The target is the putative HTH-type transcriptional regulator YffB, from Bacilli.

Target sequence: MKLSSGWEQSVYVLLILARLPENRTMSSIALANRLKVSPSYLKKIIKSLVDEGLLRSTPGKNGGFSLNKELHDISFYDVFLAIEGRGRIFQSQGLLQNFIGSESGKAKRCAITSALDEIENTLVRTLSNVSLAQVADETQYNYNLGYLDEWIDEMD

Starting nanobody, numbered sequentially rather than by an antibody scheme: QLQLVESGGGLVQAGGSLRLSCTASGSTYAMGWFRQGPGKEREFVAYISLKSGRTYYADSVKGRFTISRDNAKNTLYLQMNSLKSEDTAVYYCAASNSPFSRRKVWGKGTRVTVSS

Backbone model:
């Protein structure tokens, strides 16, 4: 399993939209141009973020997208769910019984499934413990955002 | 209307210590200290997220300055140790109401002078 490019693009979309002045929105095409990514793919990503309640879509002439939650209420796991789906990360085939060759395999905990469950639980816990507010704080204090802010102001 | 009131500035000899305070009149997401030395632009000194408690420091002050907050008093502190003449500046308290916001509310500043 790997995190898709859609997950990374989603994080940067959320950070750009967090930088907008109050009551401003931004189009998916403007976001795709800034990130230099596929507009059609980014539209799918943005739809997923809207469907999961992370973004708000505003219709009309001055419409576009904006945040629907404060960054401190959005975790990496929230973004993971929106992009990768709400299902289990791995799906057991139940092969232990076949490997053992008897019914005793049904009664025993599979070491392979247990290891994969632990990996999934650790991933979920780690993603849940990182908020986008933490990422935003580290970004604004480690990097000069002046060029981003100028670009945002020019799009006005 | 959020207001920030700094105190604790003054004259101190090099190598000495000083503690700045900033009291906020309302809730904030984050607070920090900036400073402006003679003939220089205002620069970042230290920052604390009030939700997470994470702290950040400019390289020039790491290991010498400590930022902290008393949530019950709505007061931000900057403990400045091992002061150097280049720390001479007007120190400004700043607050942000949301993460990543470009807008800050500023205090009036408090002057710190470090003498040789």
């Amino acid at each position: 399993m790997k995190l898709s490019s859609g997950w990374e693009q989603s994080v940067y979309v959320l950070l750009i939209l967090a930088r907008l002045p109050e009551n401003r929105t931004m189009s998916s095409i403007a976001l795709a141009n800034r990130l230099k990514v596929s507009p059609s793919y980014l539209k799918k990503i943005i739809k997923s973020l809207v469907d999961e309640g992370l973004l708000r879509s505003t219709p009309g002439k001055n419409g576009g997208f904006s945040l629907n939650k404060e960054l401190h209420d959005i975790s990496f796991y929230d973004v993971f769910l929106a992009i990768e789906g709400r299902g289990r990360i791995f799906q057991s085939q139940g092969l232990l019984q076949n490997f053992i060759g008897s019914e005793s395999g049904k009664a025993k905990r599979c070491a392979i499934t247990s290891a994969l469950d632990e990996i999934e639980n650790t991933l979920v816990r780690t993603l849940s413990n990182v908020s986008l507010a933490q990422v935003a704080d580290e970004t604004q204090y480690n990097y000069n955002l002046g060029y981003l802010d100028e670009w945002i102001d020019e799009m006005d | 209307q959020l207001q920030l009131v700094e105190s604790g500035g003054g004259l101190v000899q090099a190598g000495g210590s000083l503690r700045l305070s900033c009291t906020a009149s309302g809730s904030t997401y984050a607070m920090g200290w900036f400073r402006q030395g003679p003939g220089k632009e205002r620069e970042f000194v230290a920052y604390i997220s009030l939700k997470s408690g994470r702290t950040y420091y400019a390289d020039s002050v790491k290991g010498r300055f400590t930022i902290s907050r008393d949530n019950a008093k709505n007061t931000l502190y900057l403990q400045m140790n091992s002061l150097k003449s280049e720390d001479t500046a007007v120190y400004y308290c700043a607050a942000s109401n949301s993460p990543f916001s470009r807008r800050k509310v500023w205090g009036k500043g408090t002057r710190v002078t470090v003498s040789s």

Nothing here is measured in a lab: the structures are predicted, and each effect is called from the prediction model's assessment of the interface.

## Trial 1: S98K/F100M/K104R

S98K/F100M/K104R is predicted to be neutral. It adds a positive charge, trades a ring for a flexible hydrophobic chain and swaps one basic residue for another, all in the binder's CDR3 loop. Neither design docks convincingly, so there are no reliable contacts to compare. The starting nanobody remains the template, the best design so far and the one on which the next substitutions are made.

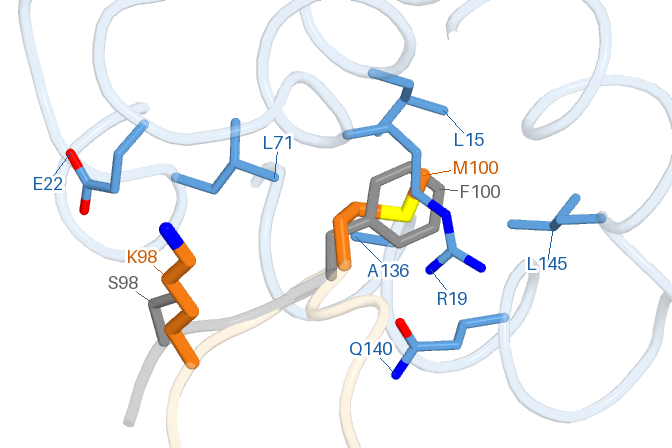
F100M and S98K near target Leu15, Arg19, Glu22 and Gln140, with old side chains gray, new ones orange and target residues blue. In every panel, a dashed line is a polar contact in that particular model; the discussion ignores those that don't recur across predictions.

## Trial 2: R102E

The CDR3 charge reversal R102E is predicted to be deleterious and is dropped. The binder's placement is uncertain with either arginine or glutamate, so contacts cannot explain the loss.

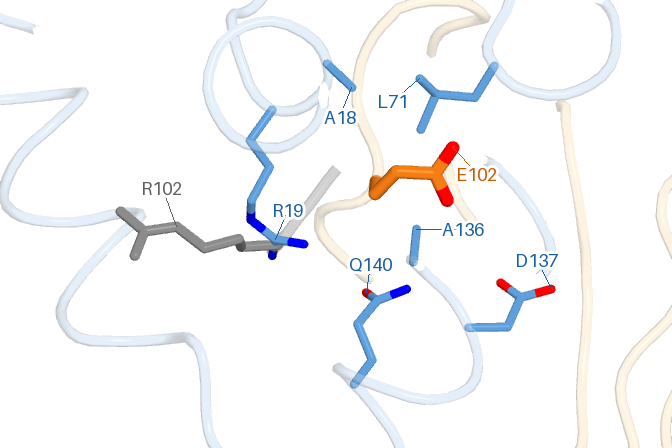
R102E, with the old binder laid onto the new pose, near target Ala18, Arg19, Asp137 and Gln140.

## Trial 3: A30G/S98K/R103D

A30G/S98K/R103D is predicted to be strongly beneficial, and this design becomes the template. The nanobody now settles into a defined pose, in which its Lys98 grazes target Glu22 and Glu70, while its Gly30 and Asp103 make no consistent contact with the target. A lysine suits those acidic neighbours, and the other two changes might act through loop shape. None can be credited alone, particularly as S98K is also part of the neutral first trial.

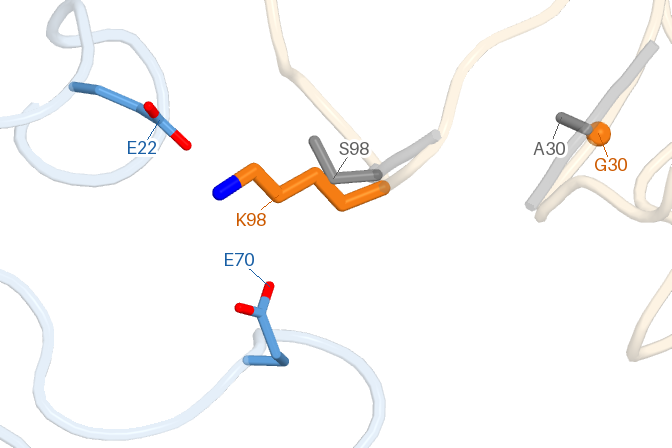
S98K and A30G, shown with target Glu22 and Glu70.

## Trial 4: Y47R

For Y47R, the predicted effect is strongly deleterious. Binder Tyr47, at the start of CDR2, lies against target Tyr141, and with arginine there the defined pose disappears. A flexible, charged chain is probably a poor replacement for one aromatic ring resting on another.

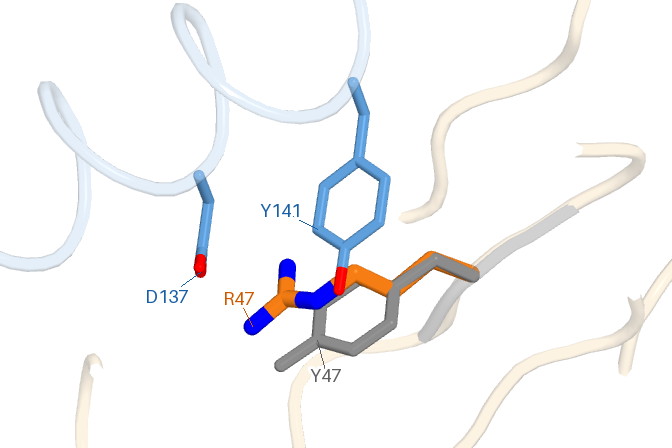
Y47R laid onto the template's pose, beside target Asp137 and Tyr141.

## Trial 5: R54N

R54N comes out neutral in the prediction, leaving the template unchanged. In CDR2, Arg54 rests against target Gln134. The shorter asparagine gives up that contact, while binder Lys51 picks up one with target His72. Either the arginine's contact is worth little or the new one compensates.

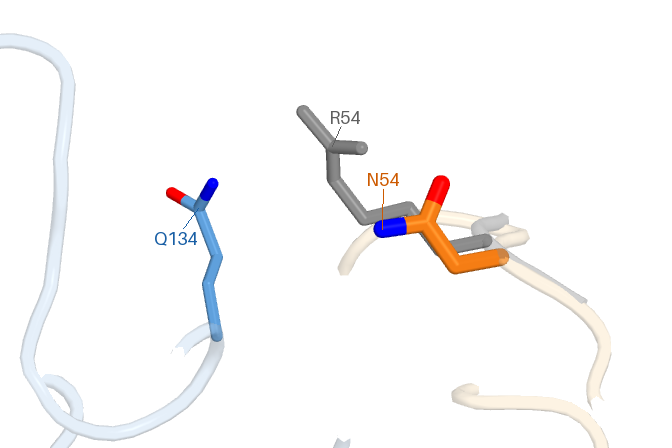
R54N, shown with target Gln134.

## Trial 6: R54N/Y56P/F100E

Together, R54N/Y56P/F100E are predicted to be strongly deleterious, and no reliable pose survives. In the template, binder Tyr56 covers target Asp137, Glu138 and Tyr141. Binder Phe100 sits in a largely hydrophobic pocket between helices, lined by target Leu15, Ala18, Arg19, Ala136, Thr139, Gln140 and Leu145, and its backbone hydrogen bonds to Arg19 and Gln140.

Glutamate would put a charge into that pocket, while proline removes the tyrosine ring and constrains the backbone. Since R54N alone is neutral, suspicion falls on these two, but their effects cannot be separated.

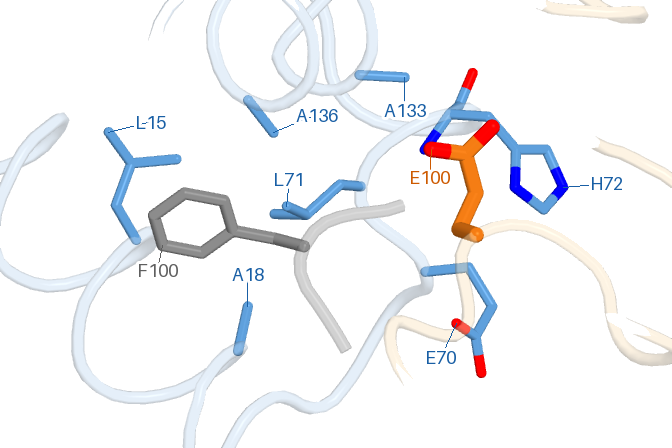
F100E laid onto the template's pose, with target Leu15, Ala18, Leu71 and Ala136.

## Trial 7: S49K

The model finds S49K strongly deleterious. Binder Ser49 only brushes target Asp137, and one might expect a lysine to pair with that acid, yet the variant no longer docks convincingly. There may be too little room for a long side chain, though the slight original contact does not establish this.

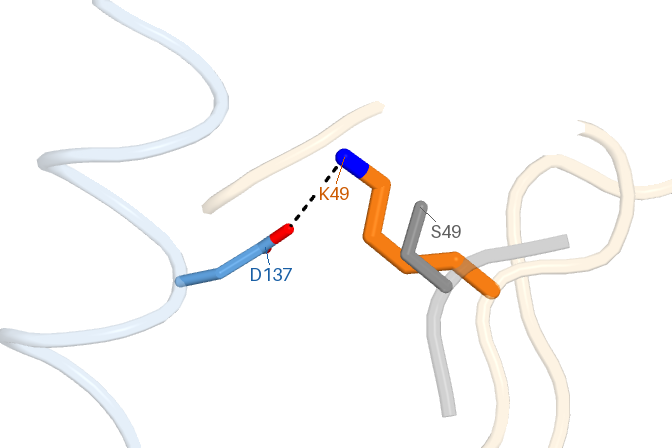
S49K beside target Asp137.

## Trial 8: P99W

P99W is predicted to have a large deleterious effect. Binder Pro99 fits against target Leu71 and Ala133, immediately before the residue that fills the pocket. With tryptophan the placement becomes uncertain, plausibly because the indole is too bulky or because CDR3 loses the proline's stiffness.

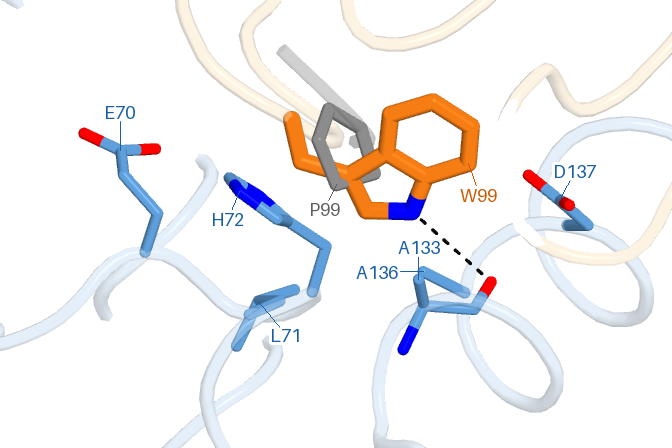
P99W among target Glu70, Leu71, His72 and Ala133.

## Trial 9: Y56Q

With Y56Q, the prediction is strongly deleterious. The template's Tyr56 lies across target Asp137, Glu138 and Tyr141, whereas the glutamine variant has no dependable pose. Glutamine can still hydrogen bond, which suggests that the broad, flat ring is what this stretch of helix needs.

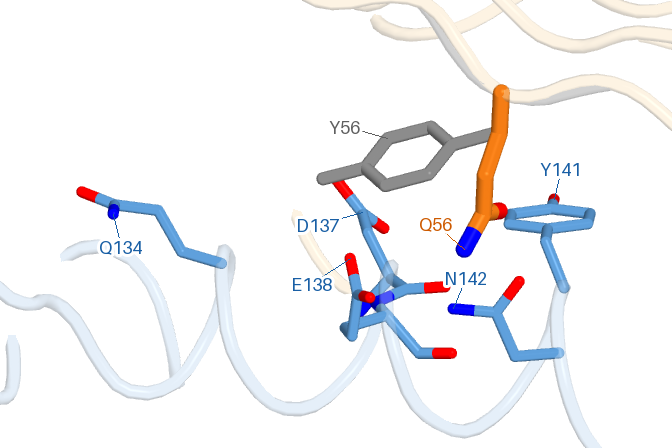
Y56Q laid onto the template's pose, facing target Asp137, Glu138 and Tyr141.

## Trial 10: Y29F

Y29F, which removes a hydroxyl from CDR1, is predicted to be deleterious. Binder Tyr29 lies against target Ala133 and Asp137 and hydrogen bonds to the aspartate, while phenylalanine merely skims target His72. Binder Phe100 also loses its backbone hydrogen bond to target Gln140.

New packing of binder Tyr47 against target Asp137 and a salt bridge from binder Lys98 to target Glu70 do not make up the difference. The hydroxyl seems to hold the ring in place.

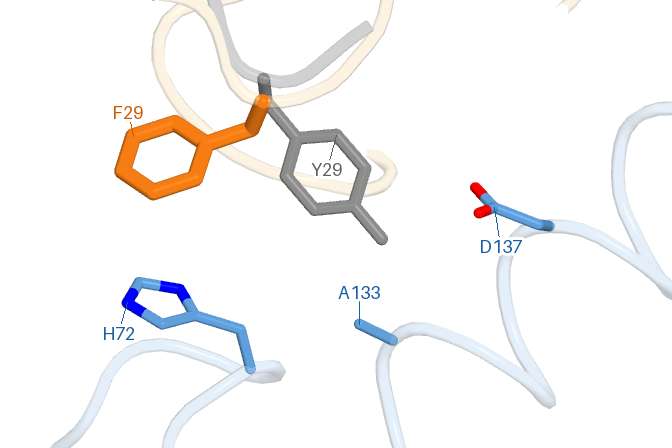
Y29F with target His72, Ala133 and Asp137.

## Trial 11: R54T

A deleterious effect is predicted for R54T. Threonine loses the contact with target Gln134, but so does the neutral asparagine, so that alone is not the explanation. Here binder Tyr47 gains contact with target Asp137, and binder Phe100 reaches target Leu71 but loses its backbone hydrogen bond to target Gln140. That bond also disappears with Y29F, so a subtle reseating of the binder may be the cost.

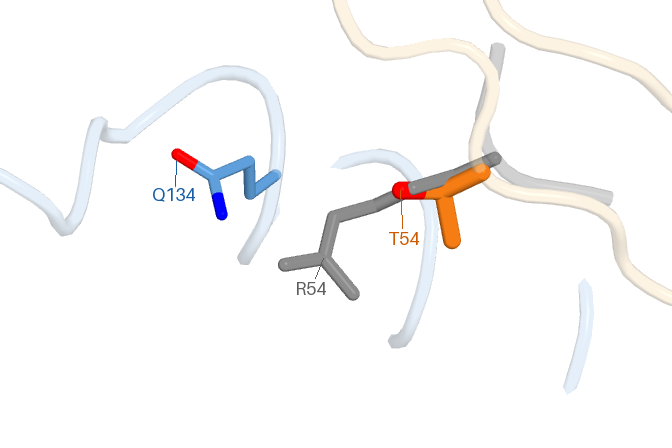
R54T, shown with target Gln134.

## Trial 12: Y56N

Y56N is predicted to be strongly deleterious. The ring that covers target Asp137, Glu138 and Tyr141 is gone, and the defined pose goes with it. Amides of two different lengths now fare similarly, strengthening the case that binder position 56 needs aromatic surface.

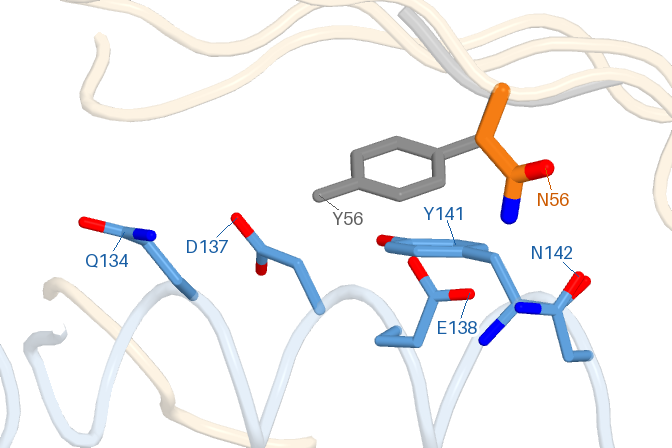
Y56N laid onto the template's pose, near target Asp137, Glu138 and Tyr141.

## Trial 13: R102H

R102H comes out strongly deleterious in the model. Binder Arg102 forms salt bridges with target Asp149 and Asp153, and lies against target Arg19 despite their like charges. Histidine, shorter and mostly uncharged, probably cannot maintain those bridges, and the variant has no settled placement. A preference for positive charge also fits the loss with R102E, although that comparison lacks a reliable pose.

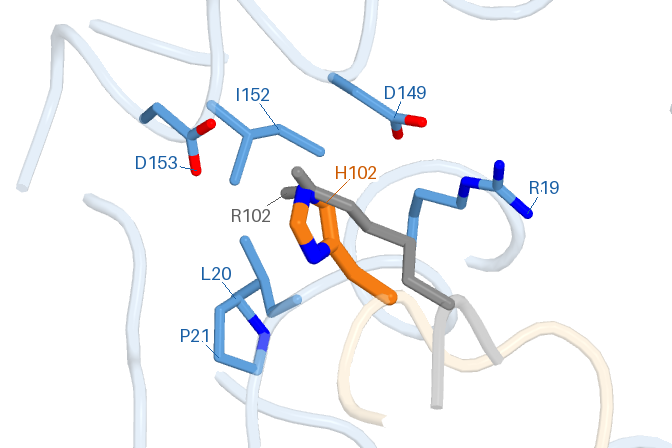
R102H near target Arg19, Asp149, Ile152 and Asp153.

## Trial 14: F100M

F100M is predicted to be beneficial and is carried into the template. Methionine keeps the pocket contacts with target Leu15, Ala18, Arg19, Ala136 and Leu145, along with the backbone hydrogen bonds to Arg19 and Gln140. It gives up packing against target Thr139 and Gln140, while binder Lys98 gains a salt bridge to target Glu70.

A slimmer, flexible hydrophobic chain may let the loop seat better. The same substitution is part of the neutral first trial, so its value may depend on the surrounding sequence.

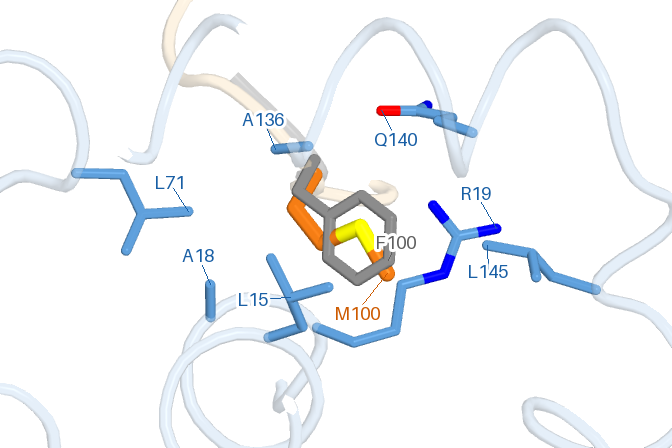
F100M among target Leu15, Ala18, Arg19, Ala136, Gln140 and Leu145.

## Trial 15: S96Q

The prediction for S96Q is beneficial, and it joins the template. Binder Ser96 scarcely reaches target Tyr141, whereas glutamine hydrogen bonds to both Gln140 and Tyr141. Binder Ser101 also gains a backbone hydrogen bond to target Gln140. The longer polar side chain appears to span a gap that serine cannot.

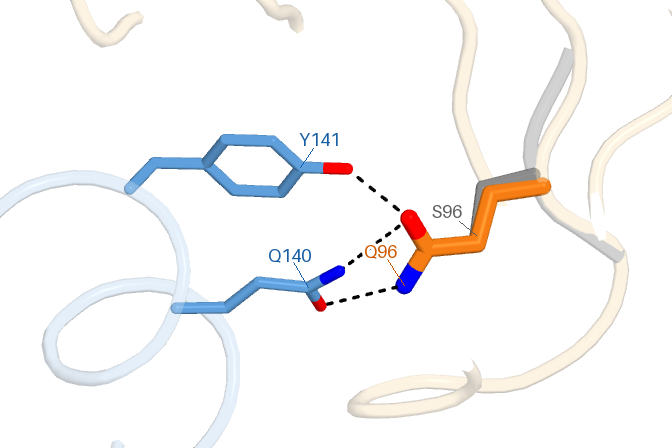
S96Q beside target Gln140 and Tyr141.

## Trial 16: S52D

S52D is predicted to be neutral and is not kept. Binder Ser52 has no persistent target contact, and aspartate only just meets target Gln134. The salt bridge that the template's Lys98 now makes with target Glu22 is lost without evident net cost. Position 52 seems to lie at the rim of the interface.

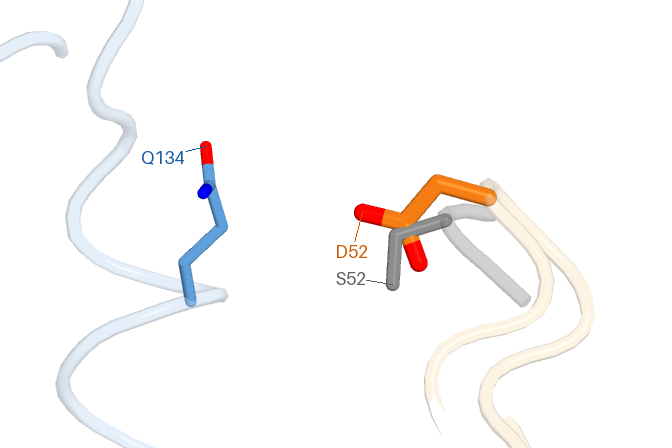
S52D, shown with target Gln134.

## Trial 17: Y29K/Y56L/P99N

The combination Y29K/Y56L/P99N is predicted to be strongly deleterious, leaving no trustworthy pose. It removes binder Tyr29's hydrogen bond to target Asp137, binder Tyr56's ring from the same target helix, and binder Pro99's fit against target Leu71 and Ala133. Each position is sensitive to other substitutions made singly, so the blame cannot be assigned to one.

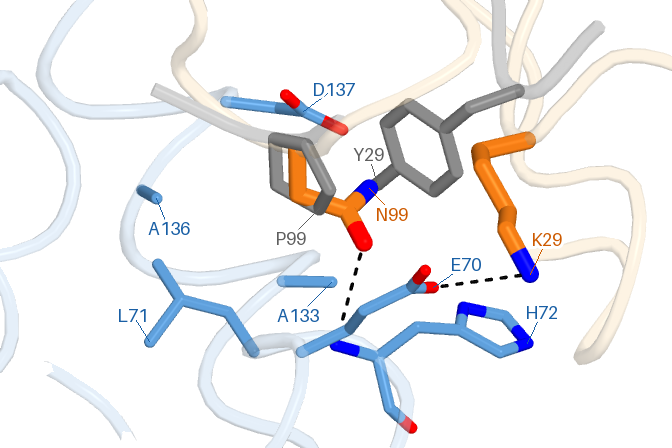
P99N and Y29K near target Leu71, His72, Ala133 and Asp137.

## The best design and what YffB wants

The best design is the template from trial 15, carrying A30G/S96Q/S98K/F100M/R103D. It is predicted to be far better than the start, although its modelled interface is only moderately confident.

Final sequence: QLQLVESGGGLVQAGGSLRLSCTASGSTYGMGWFRQGPGKEREFVAYISLKSGRTYYADSVKGRFTISRDNAKNTLYLQMNSLKSEDTAVYYCAAQNKPMSRDKVWGKGTRVTVSS

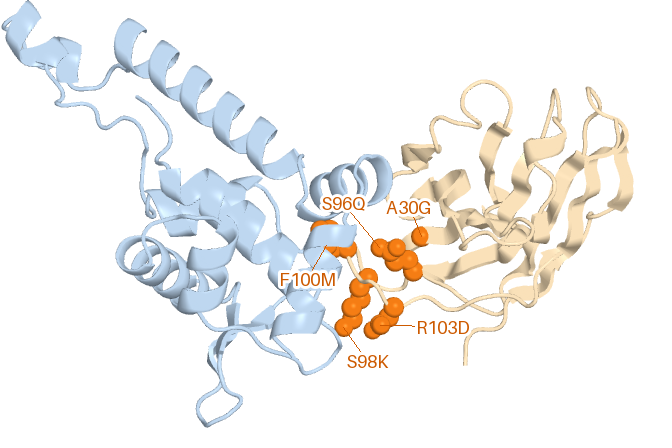
The whole final complex, with the target pale blue, the binder pale orange and side chains that differ from the start as orange spheres.

The predictions favor a binder that lays aromatic rings along the target helix running through Ala133 to Tyr141. Binder Phe44, Tyr47 and Tyr56 gather around target Tyr141, and binder Tyr29 offers its hydroxyl to target Asp137. Binder Arg54 reaches target Gln134 and Glu138 in the final model, but is less critical, since an earlier template tolerates asparagine there, though not threonine.

In CDR3, the predictions favor a compact proline at 99 and a hydrophobic side chain at 100, methionine over phenylalanine, for the pocket around target Leu15, Ala136 and Leu145. Long polar side chains flank this core: binder Gln96 hydrogen bonds to target Gln140 and Tyr141, binder Lys98 pairs with target Glu22 and Glu70, and binder Arg102 pairs with target Asp149 and Asp153. They argue against removing the binder's rings at 47 and 56 or its hydroxyl at 29, placing large side chains at 49 or 99, and giving up the long, positive side chain at 102.